The starting design was a 64-residue minibinder that laid two helices and their connecting loop against a plastid lipid-associated protein/fibrillin conserved domain-containing protein from Synechococcales.

Target sequence: MFNAETILALEQSARSQGSEIQPTSLVGVWRLKQTWTRDGNRPSPGTDPLLRSLGAQFSLSSSDDGWEIVNQVVLGALQLRFEGPARLSGSRPLLVFHFHTVKLMLGGITLLNRSIPEPPRQRQPFFALIATTADGQWLTARGRGGGLALWMKSALPSQ

Starting sequence: MSKKEKEVYKILKKMVNEYINKMYFGLADLSKDANEEEKEFLNEIKEIMLALLLKEARKAMRKS

In silico complex, binder last:
Amino acid sequence: MFNAETILALEQSARSQGSEIQPTSLVGVWRLKQTWTRDGNRPSPGTDPLLRSLGAQFSLSSSDDGWEIVNQVVLGALQLRFEGPARLSGSRPLLVFHFHTVKLMLGGITLLNRSIPEPPRQRQPFFALIATTADGQWLTARGRGGGLALWMKSALPSQ
Amino acid sequence: MSKKEKEVYKILKKMVNEYINKMYFGLADLSKDANEEEKEFLNEIKEIMLALLLKEARKAMRKS
Repeated sequence: MFNAETILALEQSARSQGSEIQPTSLVGVWRLKQTWTRDGNRPSPGTDPLLRSLGAQFSLSSSDDGWEIVNQVVLGALQLRFEGPARLSGSRPLLVFHFHTVKLMLGGITLLNRSIPEPPRQRQPFFALIATTADGQWLTARGRGGGLALWMKSALPSQ
Repeated sequence: MSKKEKEVYKILKKMVNEYINKMYFGLADLSKDANEEEKEFLNEIKEIMLALLLKEARKAMRKS
């Protein structure tokens, strides 16, 4: 259903008219499903199946203070977690973010909890959002480096 | 380090490198554009994660 050809067509619409994504639909946990190269004609080389099997995900939350993004994976008892602010910019919109904290935990015990230097704004990563489905269960975007990604909303919140 | 451990090390090192870069840079490979402070920080995290994964892999090899 979501293939690279469909995503590229949706991207053309998002570039010209905006994505029409409602910001509240972004709140939740997004599990990585697939990535593609910049042209969208083949899957990204590398570790997509491994990232999926490790449960690579990001979550977005919104509060009075703004948006927060969390990237994490779980490798057995080992959990790696990046936390930081996010913001929405423009009509796409761009989801721009950076991380201020990294945590590494083993079996619920924190092994590392460190502050991360803030990158300059021109070097901060972003997702240029393309589309979500009508039911809000799938999200696609182009990352700053040019690759395409597809996420599926998690049925249950992360515990 | 045995031949089997060296092979596992190479696989884990590649995995950790790609994984951390993608997690930090939002599924984009911007690691070449990182400044020196970012590179040092990310390498520290990669080394810690790799060491822990190797420790778990060695346990698994001894059990089998």

All structures were modelled, and every statement about binding is a prediction drawn from them rather than a measurement.

On the binder's first helix, Tyr19, Met23 and Tyr24 rested on a largely hydrophobic target surface that included Leu51, Val73, Phe82 and Ile116, while Lys22 paired with the target's Asp48. From the loop, Leu27 reached target Leu32 and Trp151. The second helix set nonpolar side chains against target Val102, Leu104 and Leu112, and its Glu38 and Glu44 formed salt bridges with target Arg123 and Arg114, respectively.

## Step 1: A28E

A28E came out ahead of the starting design in the prediction and was carried forward. The binder's loop alanine had only grazed target Arg144 and Gly145. Glutamate lay against Gly143 and Gly145 and hydrogen-bonded to the target backbone from Arg144 through Gly147. Glycine-rich stretches leave their backbone amides accessible to a carboxylate, which probably explains the gain.

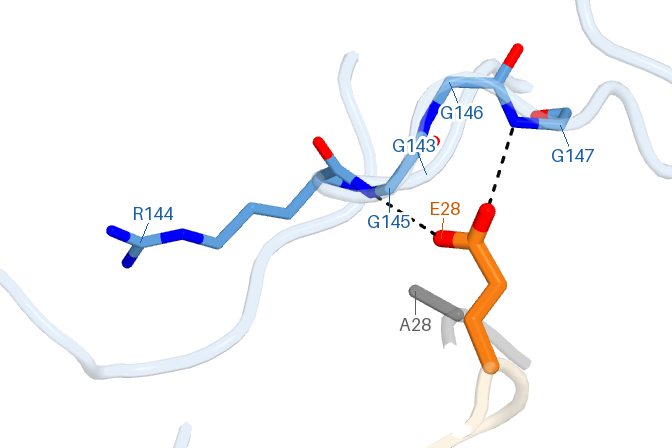
A28E beside target residues Gly143 to Gly147, with the old side chain in gray, the new one in orange and the target's residues in blue. These views use one predicted model apiece and draw its polar contacts as dashes; the description keeps to bonds found in a majority of the models.

## Step 2: Y24M + M49L

Y24M + M49L fell far behind the best design so far in the prediction. Binder Tyr24 had contacted target Phe82 and Ile116, and Met49, on the second helix, had met target Leu78, Leu80 and Leu104. The variant could not be placed reliably. Both replacements were hydrophobic, so shape may have mattered, although neither edit was tested alone.

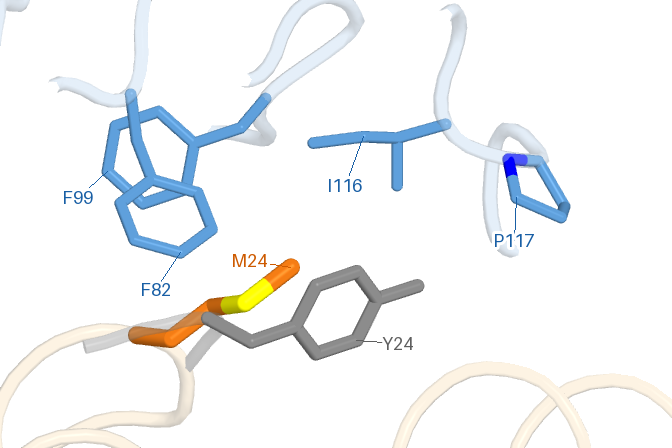
Y24M with target Phe82, Phe99, Ile116 and Pro117.

## Step 3: Y24E

With Y24E, the design came out far behind in the prediction. No dependable binding geometry emerged, but this time a single edit was responsible. Exchanging the binder's aromatic ring for a carboxylate presumably removed packing against target Phe82 and Ile116 and brought a charge to a patch with little to stabilize it.

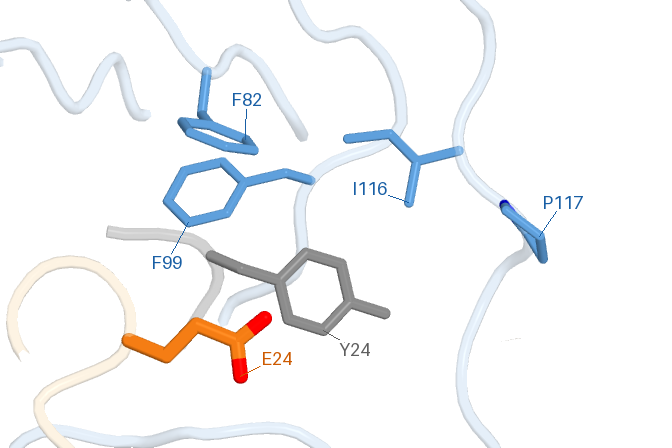
Y24E, laid onto the earlier design's pose, near target Phe82, Phe99 and Ile116.

## Step 4: M23I + G26H

The prediction put M23I + G26H far behind. Binder Met23 had spread across target Asn71, Gln72, Val73 and Phe82, and both it and loop Gly26 had hydrogen-bonded to Asn71 through their backbones. The variant's position was uncertain. Branched isoleucine may have lacked methionine's reach, or histidine may have strained the turn out of the first helix.

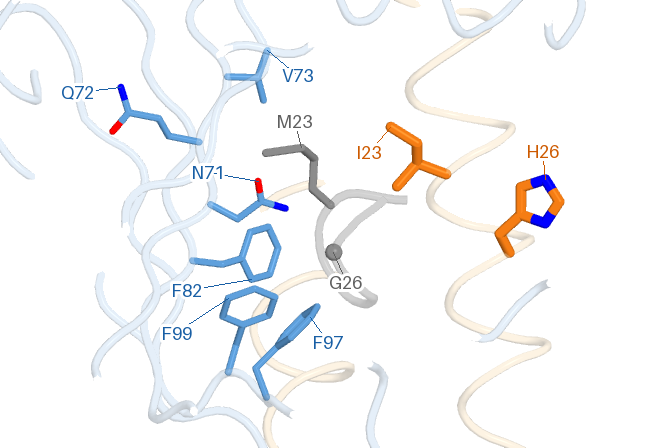
M23I + G26H, superimposed on the earlier design's pose, with target Asn71, Gln72, Val73 and Phe82.

## Step 5: I20L + E28A

I20L + E28A came out behind in the prediction. On the first helix, Leu20 did not keep isoleucine's contact with target Leu80. In the loop, Ala28 touched target Arg144 but made none of glutamate's hydrogen bonds, and the binder shifted. The result was consistent with undoing step 1, though I20L may have contributed.

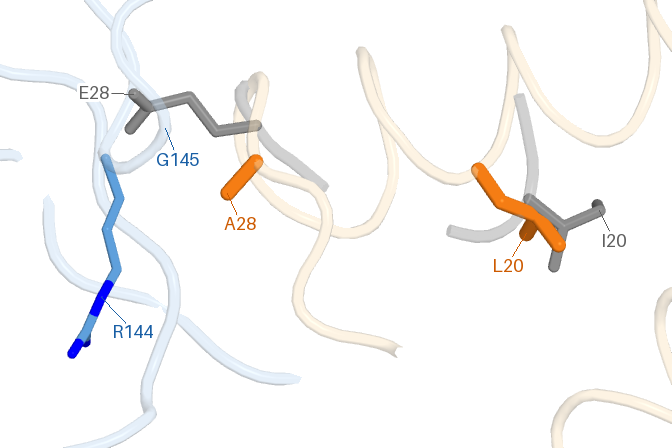
I20L + E28A with target Arg144 and Gly145, the old binder laid onto the new pose.

## Step 6: E28Q + N35Q

The loop edits E28Q + N35Q finished far behind in the prediction. The model offered no trustworthy complex. Glutamine has glutamate's length without its charge, and would be expected to hold the target backbone at Arg144 to Gly147 less firmly. Binder Asn35 had only brushed target Arg123, but its replacement could also have altered the loop.

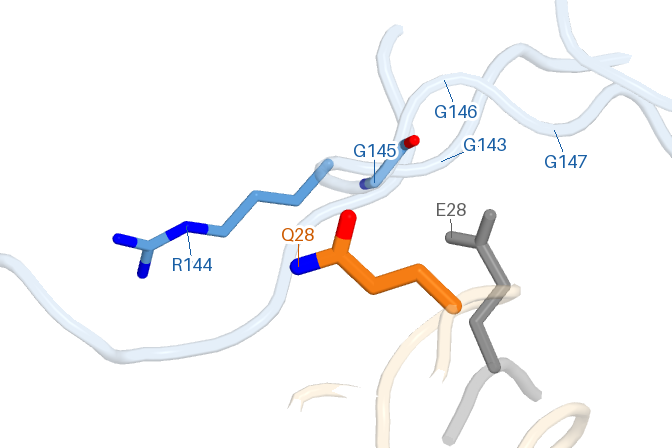
E28Q alongside the target segment from Gly143 to Gly147.

## Step 7: I20M + E37N

I20M + E37N left the design far behind in the prediction. Ile20, on the first helix, had leaned on target Leu80, and Glu37, on the second, on target Pro117. Asparagine is shorter than glutamate and less suited to helices, but without a reliable model of the variant the cause remained open.

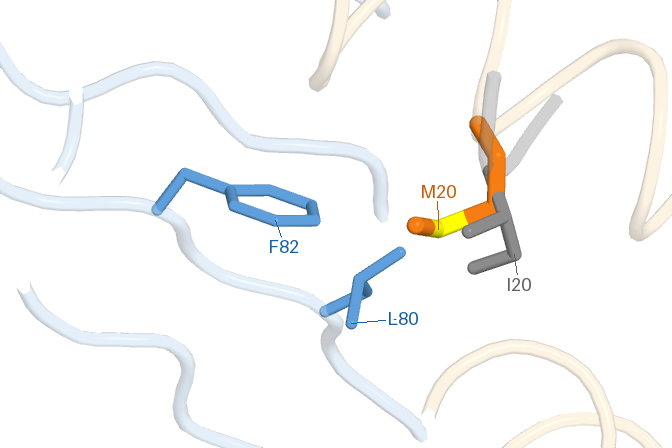
I20M, placed on the earlier design's pose, next to target Leu80 and Phe82.

## Step 8: F25A + N35R

In the prediction, F25A + N35R came out far behind. Binder Phe25 had made only glancing contact with target Phe97 and Pro125, as had Asn35 with target Arg123, so the contacts did not explain why the variant found no clear placement. Removing a ring at the end of the first helix, or bringing a positive charge near Arg123, might have played a part.

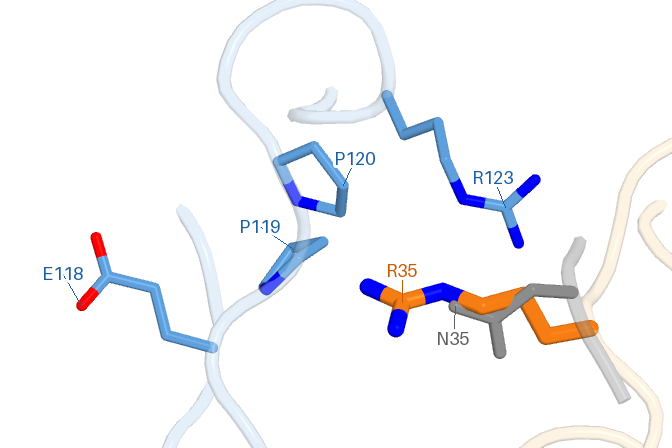
N35R with target Glu118, Pro119, Pro120 and Arg123.

## Step 9: E38D + E44Q

E38D + E44Q trailed far behind in the prediction. These second-helix glutamates had formed salt bridges with target Arg123 and Arg114. Aspartate shortened one side chain, glutamine neutralized the other, and the resulting complex was poorly defined. Disturbed charge pairing was one possible cause, and aspartate's low helix propensity another.

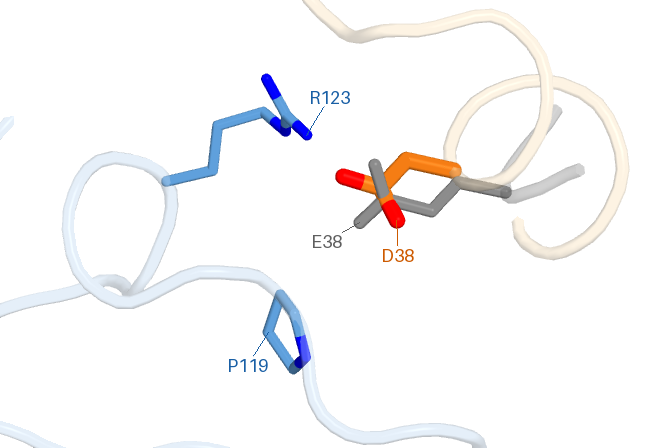
E38D near target Pro119 and Arg123.

## Step 10: Y19E + F25Q

The first-helix pair Y19E + F25Q came out far behind in the prediction. Binder Tyr19 had nestled among target Leu50, Leu51 and Leu54, hydrogen-bonding to the backbones of the first two, while Phe25 lay at the margin of the interface. No credible pose was obtained. A carboxylate among leucines was a likely liability, though its effect could not be separated from that of F25Q.

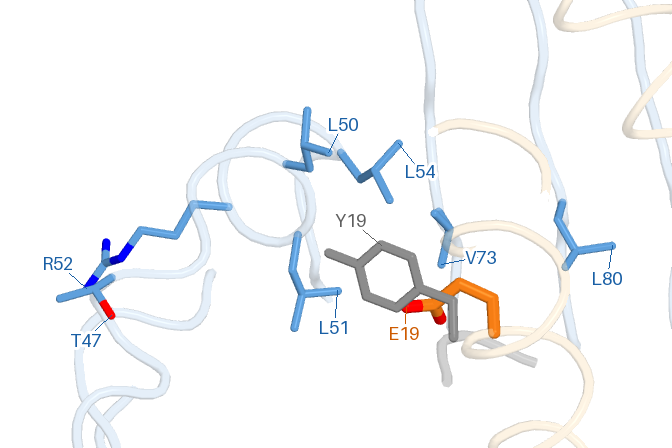
Y19E among target Leu50, Leu51, Leu54 and Val73.

## Step 11: N35T + F41V

N35T + F41V came out far ahead in the prediction and became the best design so far. On the second helix, Phe41 had lain against target Ile116 and Pro117, whereas Val41 met Arg114 and Ile116. Loop Thr35 only skimmed target Pro120 and Arg123.

Elsewhere, binder Tyr24 gained contact with target Phe99 and binder Glu44 with target Leu112, while Glu38 traded its salt bridge to target Arg123 for contact with Pro119. The smaller side chain at position 41 may have let the helices settle more snugly, but neither edit could be credited alone.

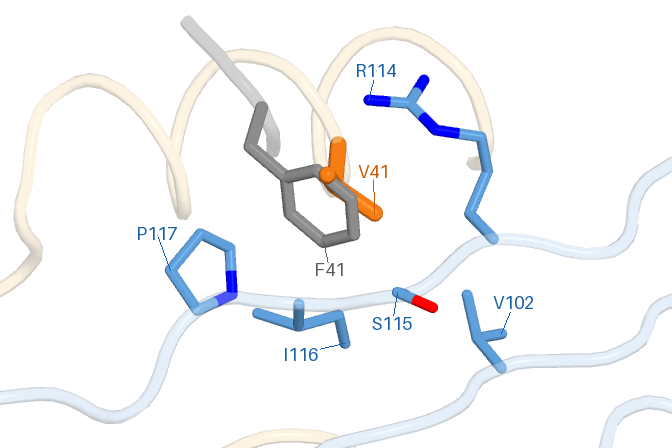
F41V with target Val102, Arg114, Ile116 and Pro117.

## Step 12: L30E + I45P

The prediction placed L30E + I45P far behind the new best design. Loop Leu30 had touched target Pro125 and Arg144, but glutamate found no lasting partner. Binder Pro45 kept target Val102 and Leu112 while losing Leu80 and Phe82, and Glu28 gave up some of its hydrogen bonds to the target backbone. Proline lacks the amide hydrogen that a helix needs, so both helix and loop may have been disturbed.

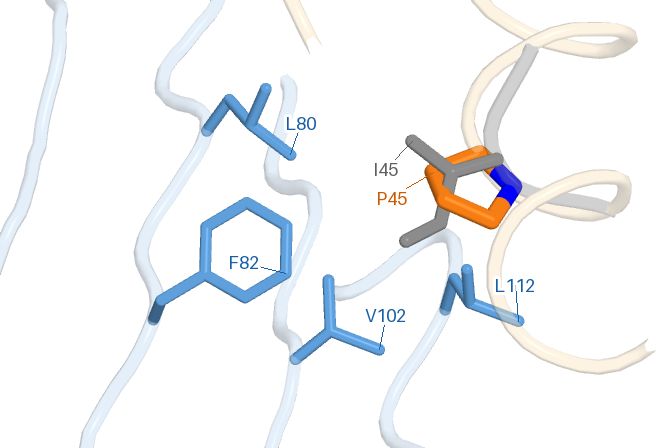
I45P facing target Leu80, Phe82, Val102 and Leu112.

## Step 13: E38I

E38I came out about level in the prediction and was not kept. Isoleucine rested against target Pro119 as glutamate had, with small gains and losses elsewhere. This suggested that binder position 38, which had already lost its salt bridge, did not need a charge in this design.

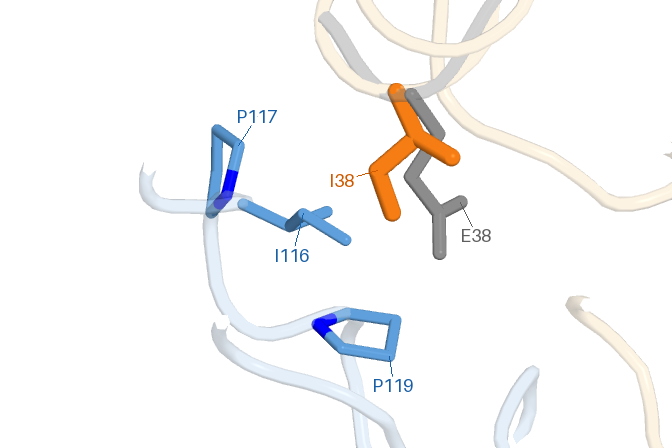
E38I beside target Ile116, Pro117 and Pro119.

## Step 14: F25H + E28Y

F25H + E28Y landed far behind in the prediction. Binder His25 stayed as peripheral as phenylalanine had been. Tyr28 added contact with target Phe127 and hydrogen-bonded to the backbones of Gly143 and Gly147, but the bonds to Arg144, Gly145 and Gly146 disappeared. Extra packing may have been a poor substitute for the carboxylate, although F25H could share the blame.

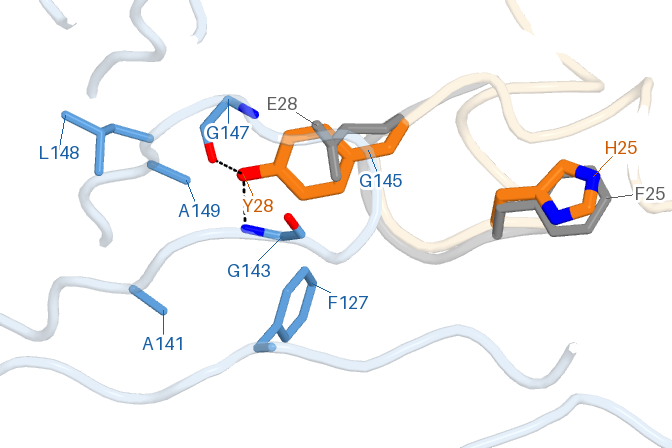
F25H + E28Y with target Phe127, Gly143, Gly145 and Gly147.

## Step 15: E38V + E44L

With E38V + E44L the prediction was essentially unchanged, and both glutamates were retained. Binder Val38 made only faint contact with target Ile116 and Pro117. Leu44 stayed against target Leu112 but could not form the salt bridge to Arg114. That bridge therefore seemed dispensable here, unless new contacts, such as a hydrogen bond from the backbone of binder Ala34 to target Arg123, made up for it.

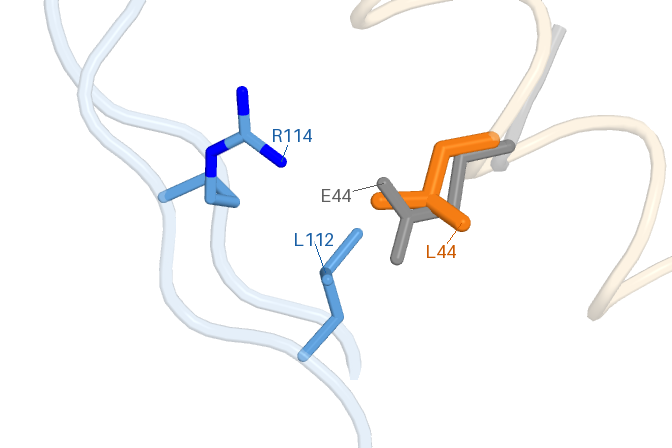
E44L next to target Leu112 and Arg114.

## Step 16: L30Y + L42V

L30Y + L42V came out far behind in the prediction. Loop Leu30 had contacted target Pro125 and Arg144, and second-helix Leu42 had reached target Phe82, but neither replacement engaged the target consistently. The binder moved, and its Met23 lost target Val73 and Phe82. Tyrosine may have been too bulky for its site, or valine too short.

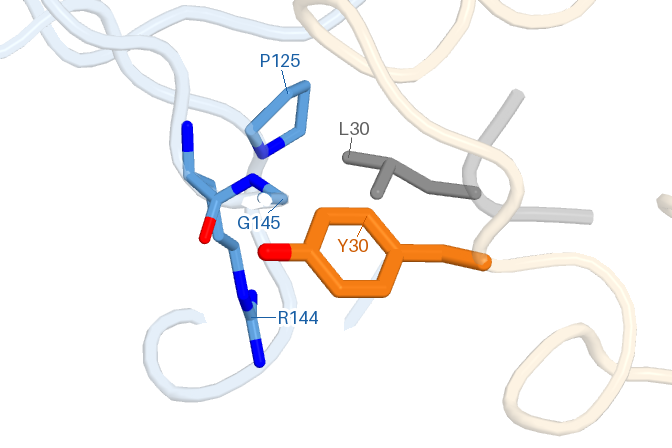
L30Y near target Pro125, Arg144 and Gly145.

## Step 17: E38Y

The single edit E38Y dropped the design far behind in the prediction. Tyrosine did not maintain the contact with target Pro119, and the binder shifted, drawing its Met23 away from target Gln72, Val73 and Phe82. Since isoleucine and valine had been tolerated here, the large ring was a likelier cause than the missing charge.

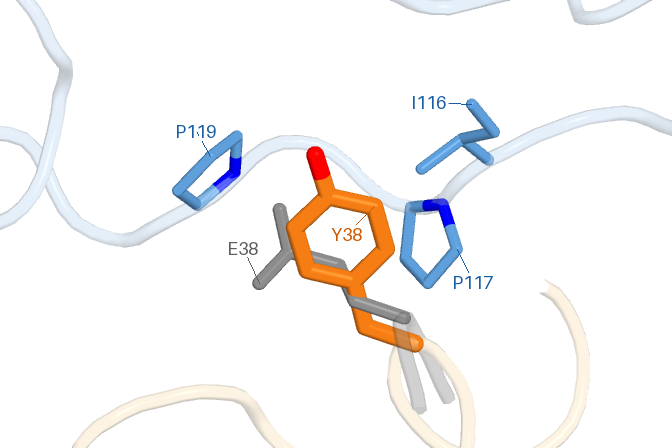
E38Y with target Ile116, Pro117 and Pro119.

## Step 18: Y19I + I45V

Y19I + I45V came out ahead in the prediction and was kept. Binder Tyr19 had been lying against target Leu51 and Val73, whereas Ile19 met Leu50 and Leu51. On the second helix, Val45 retained target Val102 and Leu112 but gave up Leu80 and Phe82. Meanwhile, binder Met23 gained target Leu51, and Met49 gained target Leu75. Smaller nonpolar residues may have made room for these methionines, though the share of each edit was unknown.

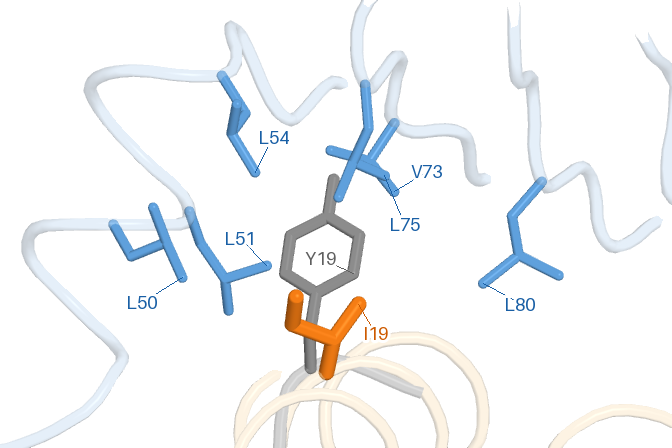
Y19I among target Leu50, Leu51, Val73 and Leu75.

## The resulting design and the target's preferences

The best design overall carried Y19I + A28E + N35T + F41V + I45V. It came out far ahead of the starting design in the prediction, and its interface was modelled with confidence.

Final sequence: MSKKEKEVYKILKKMVNEIINKMYFGLEDLSKDATEEEKEVLNEVKEIMLALLLKEARKAMRKS

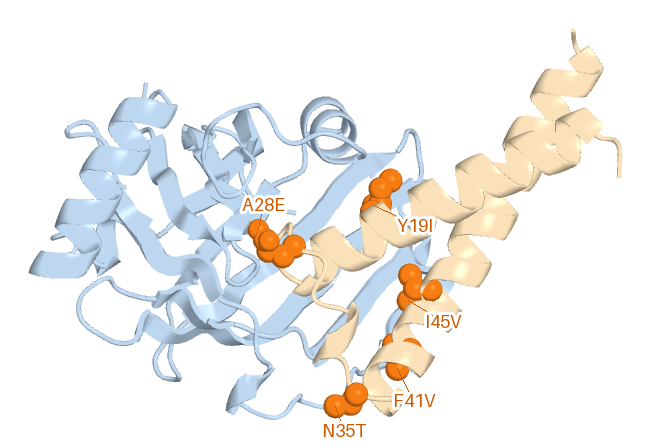
The whole final complex, with the target in pale blue, the binder in pale orange and the side chains that differ from the start as orange spheres.

The predictions favored a hydrophobic center on the binder's first helix. Flexible Met23 spanned target Leu51, Val73, Leu80 and Phe82 while hydrogen-bonding through its backbone to Asn71. Aromatic Tyr24 met target Phe82, Phe99 and Ile116, and nonpolar Ile19 covered target Leu50 and Leu51. In the loop, the predictions favored leucine at position 30 and glutamate at position 28, facing the target's glycine-rich segment. A28E was the only gain traced to a single edit, although of its hydrogen bonds only that to target Gly147 remained in the final model.

On the second helix, the preferred design had compact valines at positions 41 and 45, with Leu42 reaching target Phe82. Each valine arrived with another edit, so the evidence supported the combinations. Charge at binder positions 38 and 44 appeared optional once Thr35 and Val41 were present.

The clearest things to avoid, according to the predictions, were glutamate at binder position 24 and tyrosine at position 38. Paired edits also cautioned, less directly, against charge at positions 19 and 30, proline within the second helix, and replacing Met23, Phe25 or Glu28. Overall, the predictions favored closely fitted nonpolar side chains over the target's hydrophobic face, with a carboxylate directed at the backbone of its glycine-rich segment.